The target is a DUF192 domain-containing protein from an unclassified member of the Acidobacteriota.

Target sequence: MKRLLMIPILMLFCFPSMAKETARYGSVILPDETILTMELATTQEQWIRGLMYRHSLAPNTGMLFVYDHPAPYAFWMKDCFIHLDIIWLSEDKKIVYYVENVPPCDQPDCPSYGSMNMAKYVVEANPGTVKKHKLKLGDKIEIRIFGK

Starting minibinder: MDLERLDEEDGVVRFRAEDADGSEEDVAEVIKEALEDVGYDGDVSNAFQDSDGRYVALVLVPDRNLLVVVEYDEDEDELEAEIYDESDEEELE

Modelled complex:
């Protein structure tokens, strides 16, 4: 005797979601007071895309990833066309890890970069940023936001 | 081109320029005129394009940092500009 399991189709009325306007730009201020201008990545789609397909970053620019909670976030360079410095920041905005001059990757299985350290923010910047500004583990980074 | 100030809301001042062709020359002119409207007279040479193709320039003024963002509306042949003040990241919430 076969029982036909009828899963009720719940006709959910999809109200248009009230999208929160989030800031699109920010800056990070390095210990030497250098200001980097940042595109913000604050949504899952933005976190996945990152700086994919970019052919250059202007001097003193980059991307700041802002996550909802601390975790050991891993990064890769799939579909990136430029080298990057990648800098992981704790919830209190201290450098907990970094990798310099990470090469782009156009292969199916790109290496991952990251640390078991908990991070809430990640900075992607032009290669040589860590060296030029003498960044070290434990350095405090200030973060500012432009607009909403 | 003629730059029209639209409004100011939540620390963002908005402008529009009609009959613009989206060239770098038009974008630079809009940035300069928008800054002059808010009382700053300076040239900006380091505009960059973001992931969405908007032109972005950081402007260091004596008392604060400003960000000018310019978007080309090719359907209307218009440039739209916004000037932002900086704030603490805690306002992301």
């Amino acid at each position: 005797m076969k029982r036909l399991l009828m899963i009720p189709i719940l006709m959910l009325f999809c109200f248009p979601s009230m999208a929160k306007e989030t800031a699109r730009y920010g800056s990070v201020i390095l210990p030497d007071e250098t200001i980097l201008t940042m595109e913000l990545a604050t949504t899952q789609e933005q976190w996945i895309r990152g700086l994919m397909y970019r052919h250059s970053l202007a001097p003193n620019t980059g991307m700041l990833f802002v996550y909802d909670h601390p975790a050991p976030y891993a990064f890769w360079m799939k579909d990136c066309f430029i080298h990057l410095d990648i800098i992981w920041l704790s919830e209190d905005k201290k450098i907990v890890y970094y990798v310099e001059n990470v090469p782009p990757c156009d292969q199916p299985d790109c290496p991952s970069y990251g640390s078991m350290n908990m991070a809430k923010y990640v900075v992607e910047a032009n290669p040589g940023t860590v060296k030029k500004h003498k960044l070290k583990l434990g350095d405090k980074i200030e973060i500012r936001i432009f607009g909403k | 081109m003629d730059l029209e100030r639209l409004d100011e809301e939540d620390g963002v001042v908005r402008f529009r320029a009609e009959d613009a062709d989206g060239s770098e020359e038009d974008v630079a002119e809009v940035i300069k005129e928008a800054l002059e409207d808010v009382g700053y007279d300076g040239d900006v040479s380091n505009a960059f394009q973001d992931s969405d193709g908007r032109y972005v320039a950081l402007v260091l003024v004596p008392d604060r940092n400003l960000l000018v963002v310019v978007e080309y509306d090719e359907d209307e042949d218009e440039l739209e500009a916004e000037i932002y003040d900086e704030s603490d990241e805690e306002e992301l919430e």

All structures and binding outcomes described here are computational predictions, and none has been measured.

The first trial, E86G, was predicted to impair binding severely relative to the starting design. E86, in the binder's fifth strand, had packed against the target's F146, and with glycine there the complex could not be modelled with confidence. Glycine offers no side chain for packing and tends to loosen a strand, and either effect may have contributed. The starting design remained the current lead.

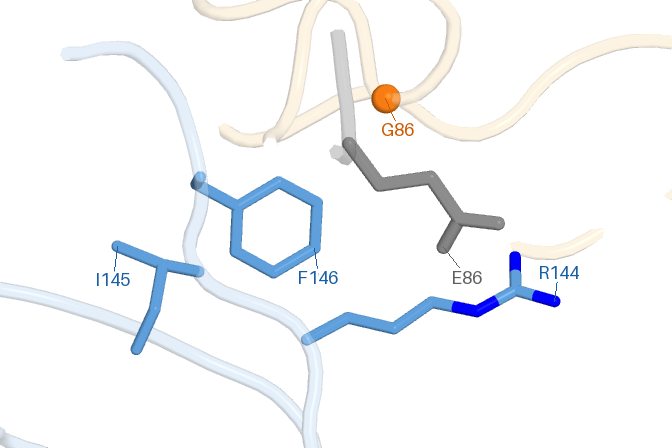
E86G is shown near target R144, I145 and F146, with the old side chain in gray, the new one in orange and target residues in blue. Each close-up shows one of several predicted models, with close polar atoms joined by dashes; the text follows the consensus of the predictions, so the two can differ.

F48Q also brought a large predicted loss of binding. From the second strand, the binder's phenylalanine had rested on target T37, A58 and T61, whereas the glutamine variant found no reliable placement. The methyl groups of these target residues probably suit a broad nonpolar ring better than a flexible amide.

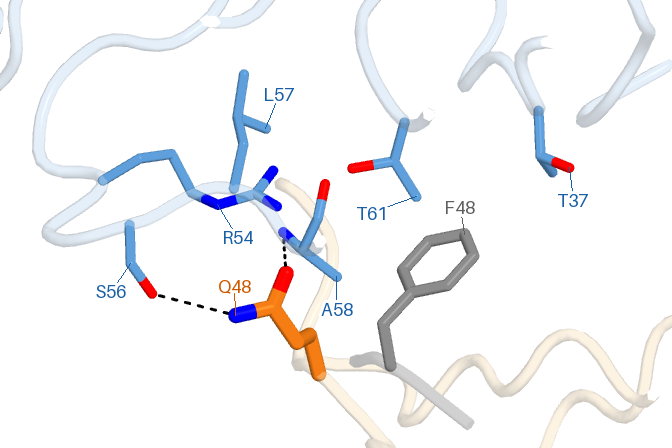
F48Q is shown with target T37, A58, T61 and nearby residues.

E89L was predicted to impair binding. In the loop after the fifth strand, E89 had formed a salt bridge with target K93 and packed against K93, I143 and I145. Leucine lay against target R144 and F146 instead, and the binder shifted. Its E82 replaced D52 as the partner of target R24, while its L58 and N65 left F146. The new packing apparently did not make up for the lost charge pair and the rearrangement.

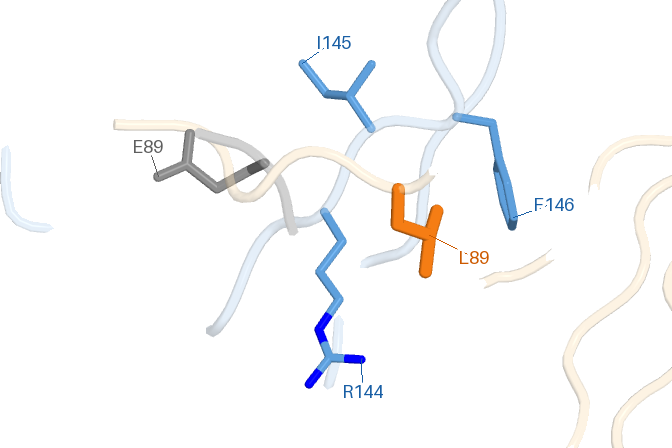
E89L is shown beside target R144, I145 and F146, with the old binder laid onto the new pose.

The next trial, E89D, likewise weakened predicted binding. Aspartate kept the charge but only grazed the target from R144 to G147, no longer pairing with K93. As the binder moved, its S87 lost a backbone hydrogen bond to target I145, and its D88 lost a salt bridge to target R144. Together, the two substitutions suggested that glutamate's reach mattered as well as its charge.

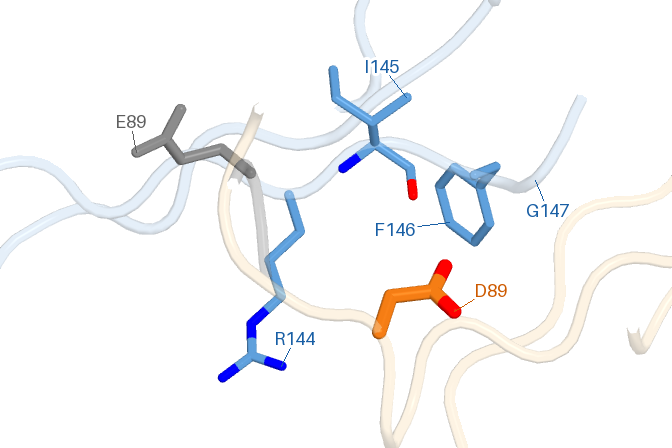
E89D is shown with target R144 to G147, with the old binder laid onto the new pose.

With V56N, binding was predicted to be greatly impaired. V56, in the binder's third strand, had packed on target Y25, and no dependable complex emerged without it. Valine favors strands and presents a nonpolar surface to an aromatic ring. Asparagine is poor at both, which may explain the loss.

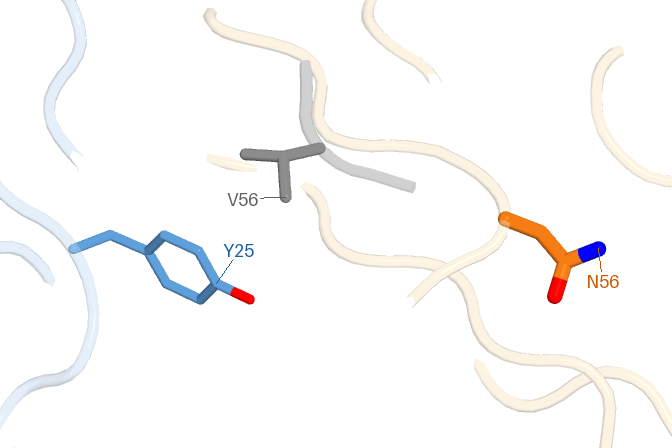
V56N is shown beside target Y25, with the variant laid onto the earlier design's pose.

D50E was predicted to impair binding sharply. In the second strand, D50 had hydrogen-bonded to target Y25 and packed against both Y25 and E39, despite sharing the latter's negative charge. The variant's position on the target was uncertain. An extra methylene could have spoiled the hydrogen bond or pushed the two acids closer, so this site seemed to leave little room for added length.

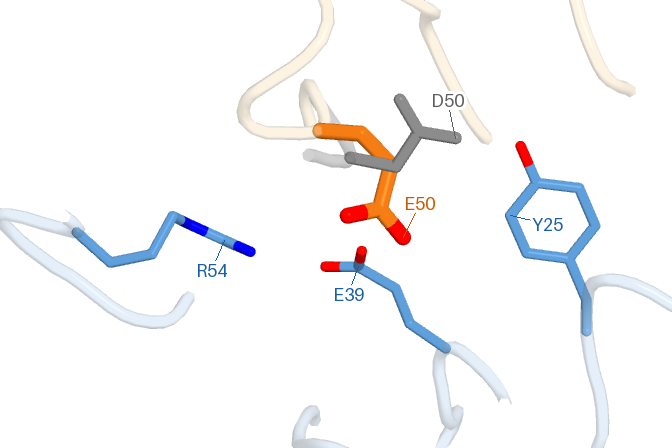
D50E is shown with target Y25, E39 and R54, with the variant laid onto the earlier design's pose.

E86W was predicted to impair binding as well. Tryptophan retained the contact with target F146 and reached I35, while the binder's L58 picked up target T37. The binder shifted, however, giving up the salt bridge from its D52 to target R24, the packing of its N65 on F146 and the backbone bond from its S87 to target I145. Glutamate had fared better than both glycine and tryptophan, perhaps because it could pack here without displacing its neighbors.

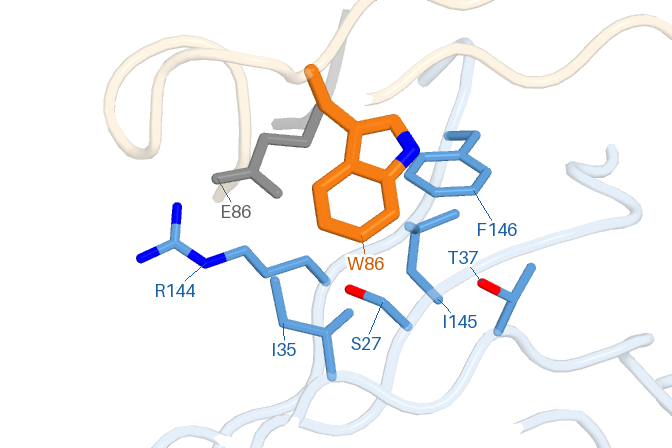
E86W is shown among target residues including I35, T37 and F146.

One trial combined D52E, E91D and L92D, all in binder loops, and predicted binding declined. D52 had paired with target R24, E91 had brushed K148, and L92 had packed on V66 and I145. None of the replacements held a steady contact, and the shifted binder also lost interactions through S87, D88 and E89. Aspartate is an unlikely match for leucine's nonpolar partners, but the effect could not be assigned to any one change.

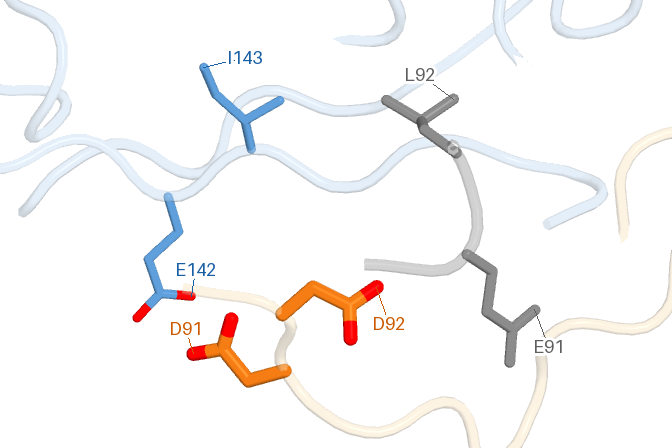
L92D and E91D are shown near target E142 and I143, with the old binder laid onto the new pose.

L58A left predicted binding essentially unchanged and was not kept. The leucine, in the third strand, had packed on target I35 and F146, whereas alanine only skimmed T37. The binder's L60 took up contact with I35, possibly compensating. The backbone bond from binder S87 and the salt bridge from binder E89 also disappeared, suggesting that neither was indispensable in every setting.

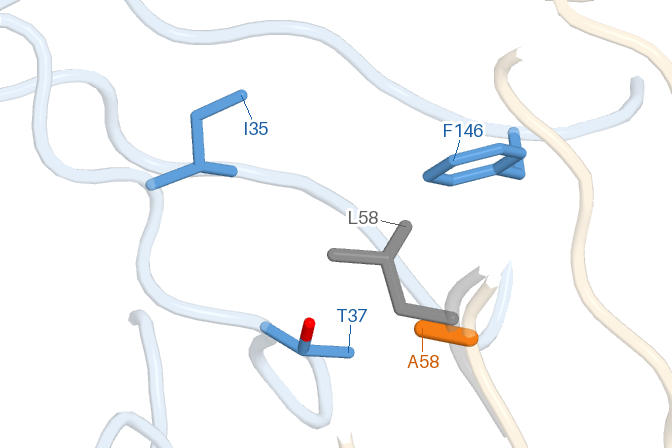
L58A is shown with target I35, T37 and F146.

E90R was predicted to improve binding, and this variant became the current lead. Neither residue at this loop position touched the target steadily. Elsewhere, the binder's N46 gained packing on target T37, and its E86 on target R144. Reversing a charge in a very acidic tail may have altered how the binder settled, but no direct contact explained the gain.

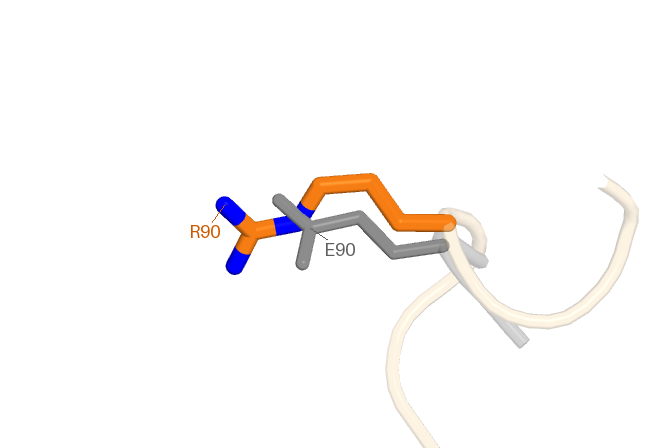
E90R is shown, with no target residue close enough to be drawn.

Made together on the current lead, E82Y, E91K and E93R were predicted to impair binding substantially. Position 82, in the fifth strand, had no steady contact before or after. In the tail, E91 had grazed target I145, and its replacement put a positive charge near target K148. R93 lacked the salt bridge that E93 had made with target K120. The binder's N46 also lost its hydrogen bonds to target I35 and T37. Repulsion was a plausible contributor, although the changes were not separated.

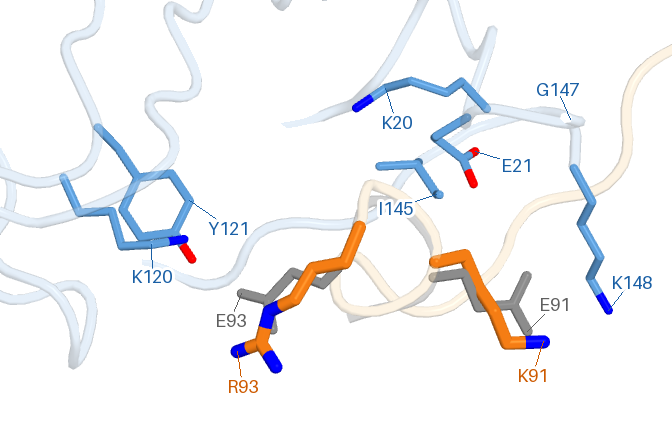
E91K and E93R are shown among target residues including K120, I145 and K148.

D21S made no appreciable difference to predicted binding, and the current lead stood. This binder loop position had no lasting contact with the target in either form. New hydrogen bonds involving the backbone appeared between binder Q49 and target R54 and between binder S87 and target R144, without evident benefit.

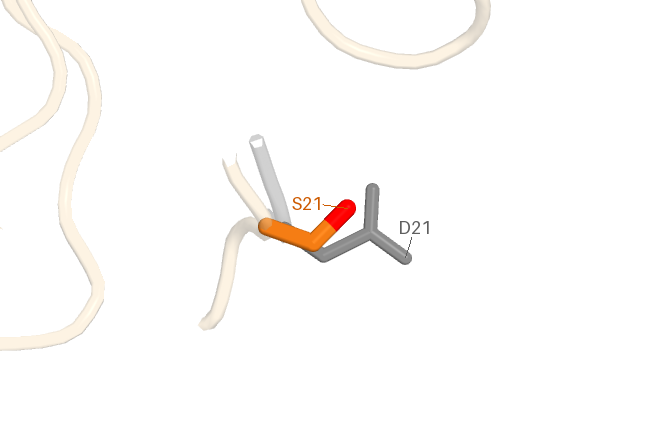
D21S is shown, with no target residue near enough to appear.

The combination of N46S, L67E and E89P was predicted to impair binding heavily, and it gave no trustworthy model of the complex. From a binder loop, N46 had hydrogen-bonded to target T37 and the backbone of I35. L67, in the fourth strand, had packed on target Y25 and F146, and E89 had paired with target K93. Serine is shorter than asparagine, glutamate puts a charge against aromatic rings, and proline cannot form a salt bridge. Any of these could have been responsible.

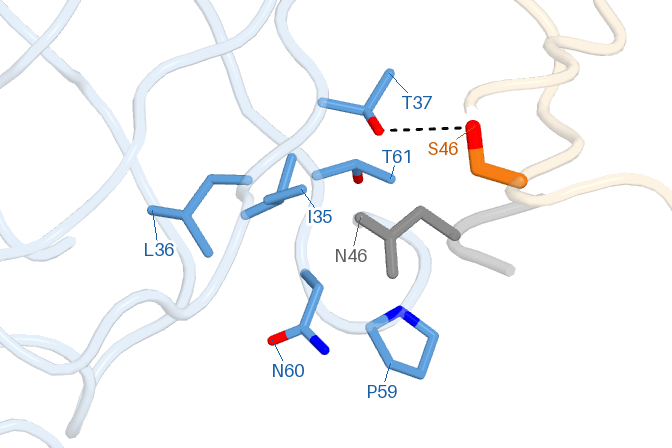
N46S is shown with target I35, L36, T37 and nearby residues.

For N65I, the prediction was weaker binding. The asparagine, in a binder loop, had only lightly touched target I35 and F146, and isoleucine packed against both. Meanwhile the binder's L58 moved from I35 to target T37, its N46 stopped packing on T37, and its S51 lost a hydrogen bond to target R54. The better local packing seemed to come at the expense of existing contacts.

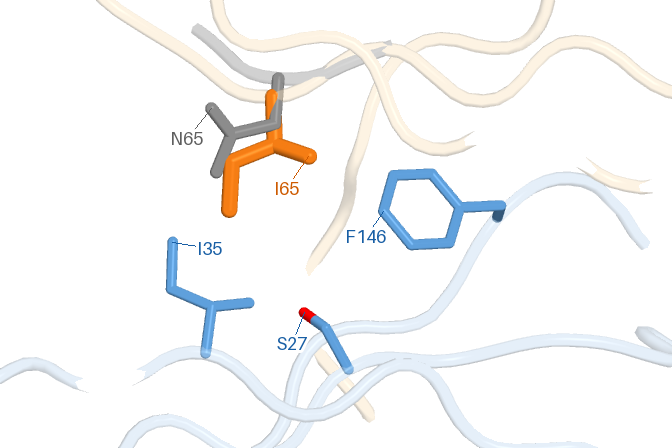
N65I is shown beside target S27, I35 and F146.

D37E, Y84L and E93D together were predicted to improve binding, and the variant became the current lead, with E90R retained. Position 37, in the binder's first helix, had no steady target contact either way. L84, in the fifth strand, packed on target F146 and G147 as tyrosine had, while D93 gave up the tail's salt bridge to target K120. The contacts did not account for the improvement, and no single change could be credited.

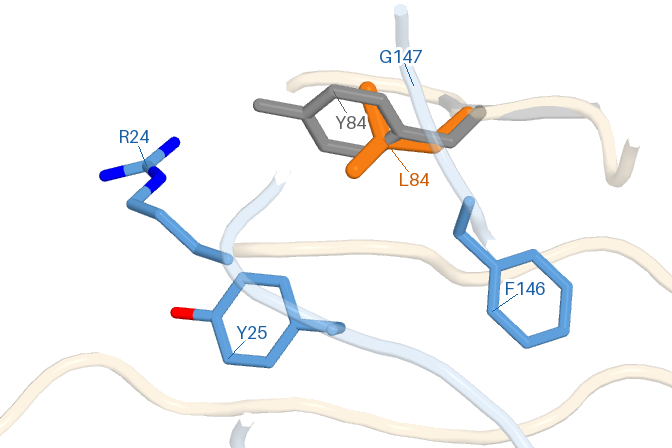
Y84L is shown with target R24, Y25, F146 and G147.

Adding L66M was predicted to improve binding further, and the change was kept. In the fourth strand, methionine made only glancing contact with target F146, as leucine had. The binder's F48 and L84, however, both gained packing on target Y25. The more flexible side chain may have acted indirectly, letting the sheet settle around that tyrosine.

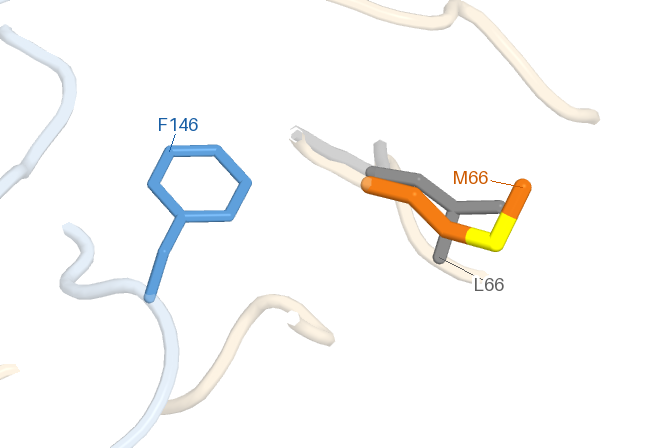
L66M is shown beside target F146.

This design was the best overall. It carried D37E, L66M, Y84L, E90R and E93D, had a confidently modelled interface, and was predicted to bind far better than the starting design.

Final minibinder: MDLERLDEEDGVVRFRAEDADGSEEDVAEVIKEALEEVGYDGDVSNAFQDSDGRYVALVLVPDRNMLVVVEYDEDEDELEAEILDESDERELD

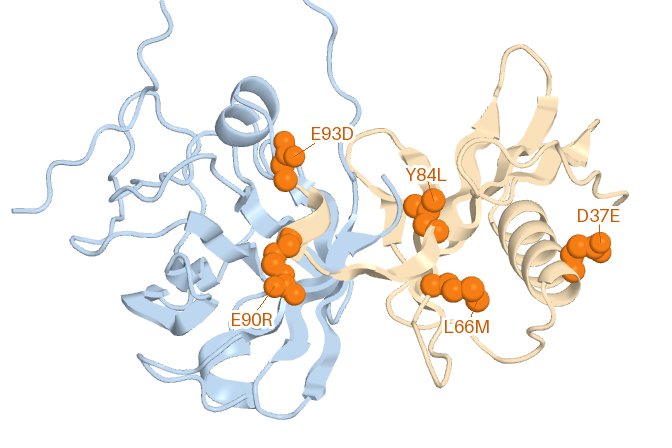
The whole final complex is shown with the target in pale blue, the binder in pale orange and the side chains that differ from the start as orange spheres.

For this target, the predictions favor a binder sheet that lays nonpolar side chains over Y25 and F146. In the best design, binder F48, V56, L67, V69 and L84 surrounded Y25, with F48 also covering target T37 and T61, and L67 and L84 also meeting F146. Positions 48 and 56 had the clearest support, favoring an aromatic ring and a branched nonpolar side chain, respectively. Position 58 tolerated alanine, and methionine was preferred to leucine at 66.

Around that patch, the predictions favor polar residues of the right length: a short acid at binder position 50 for target Y25, a moderately sized side chain such as glutamate at 86 for F146, and glutamate at 89 for K93. The best design also used N46 to hydrogen-bond with target I35 and T37, S51 to do so with target E39 and R54, and L92 to pack on target V66 and I145. The backbones of its D85 and S87 paired with target G147 and I145. None of these was tested by a single change. Arginine was favored at 90, although it made no steady contact.

The predictions argue against polar amides at binder positions 48 and 56, a longer acid at 50, a shorter or uncharged residue at 89, and glycine at 86. They also discourage hydrophobic bulk at 65 or 86 that gains local packing while disturbing the contacts around it.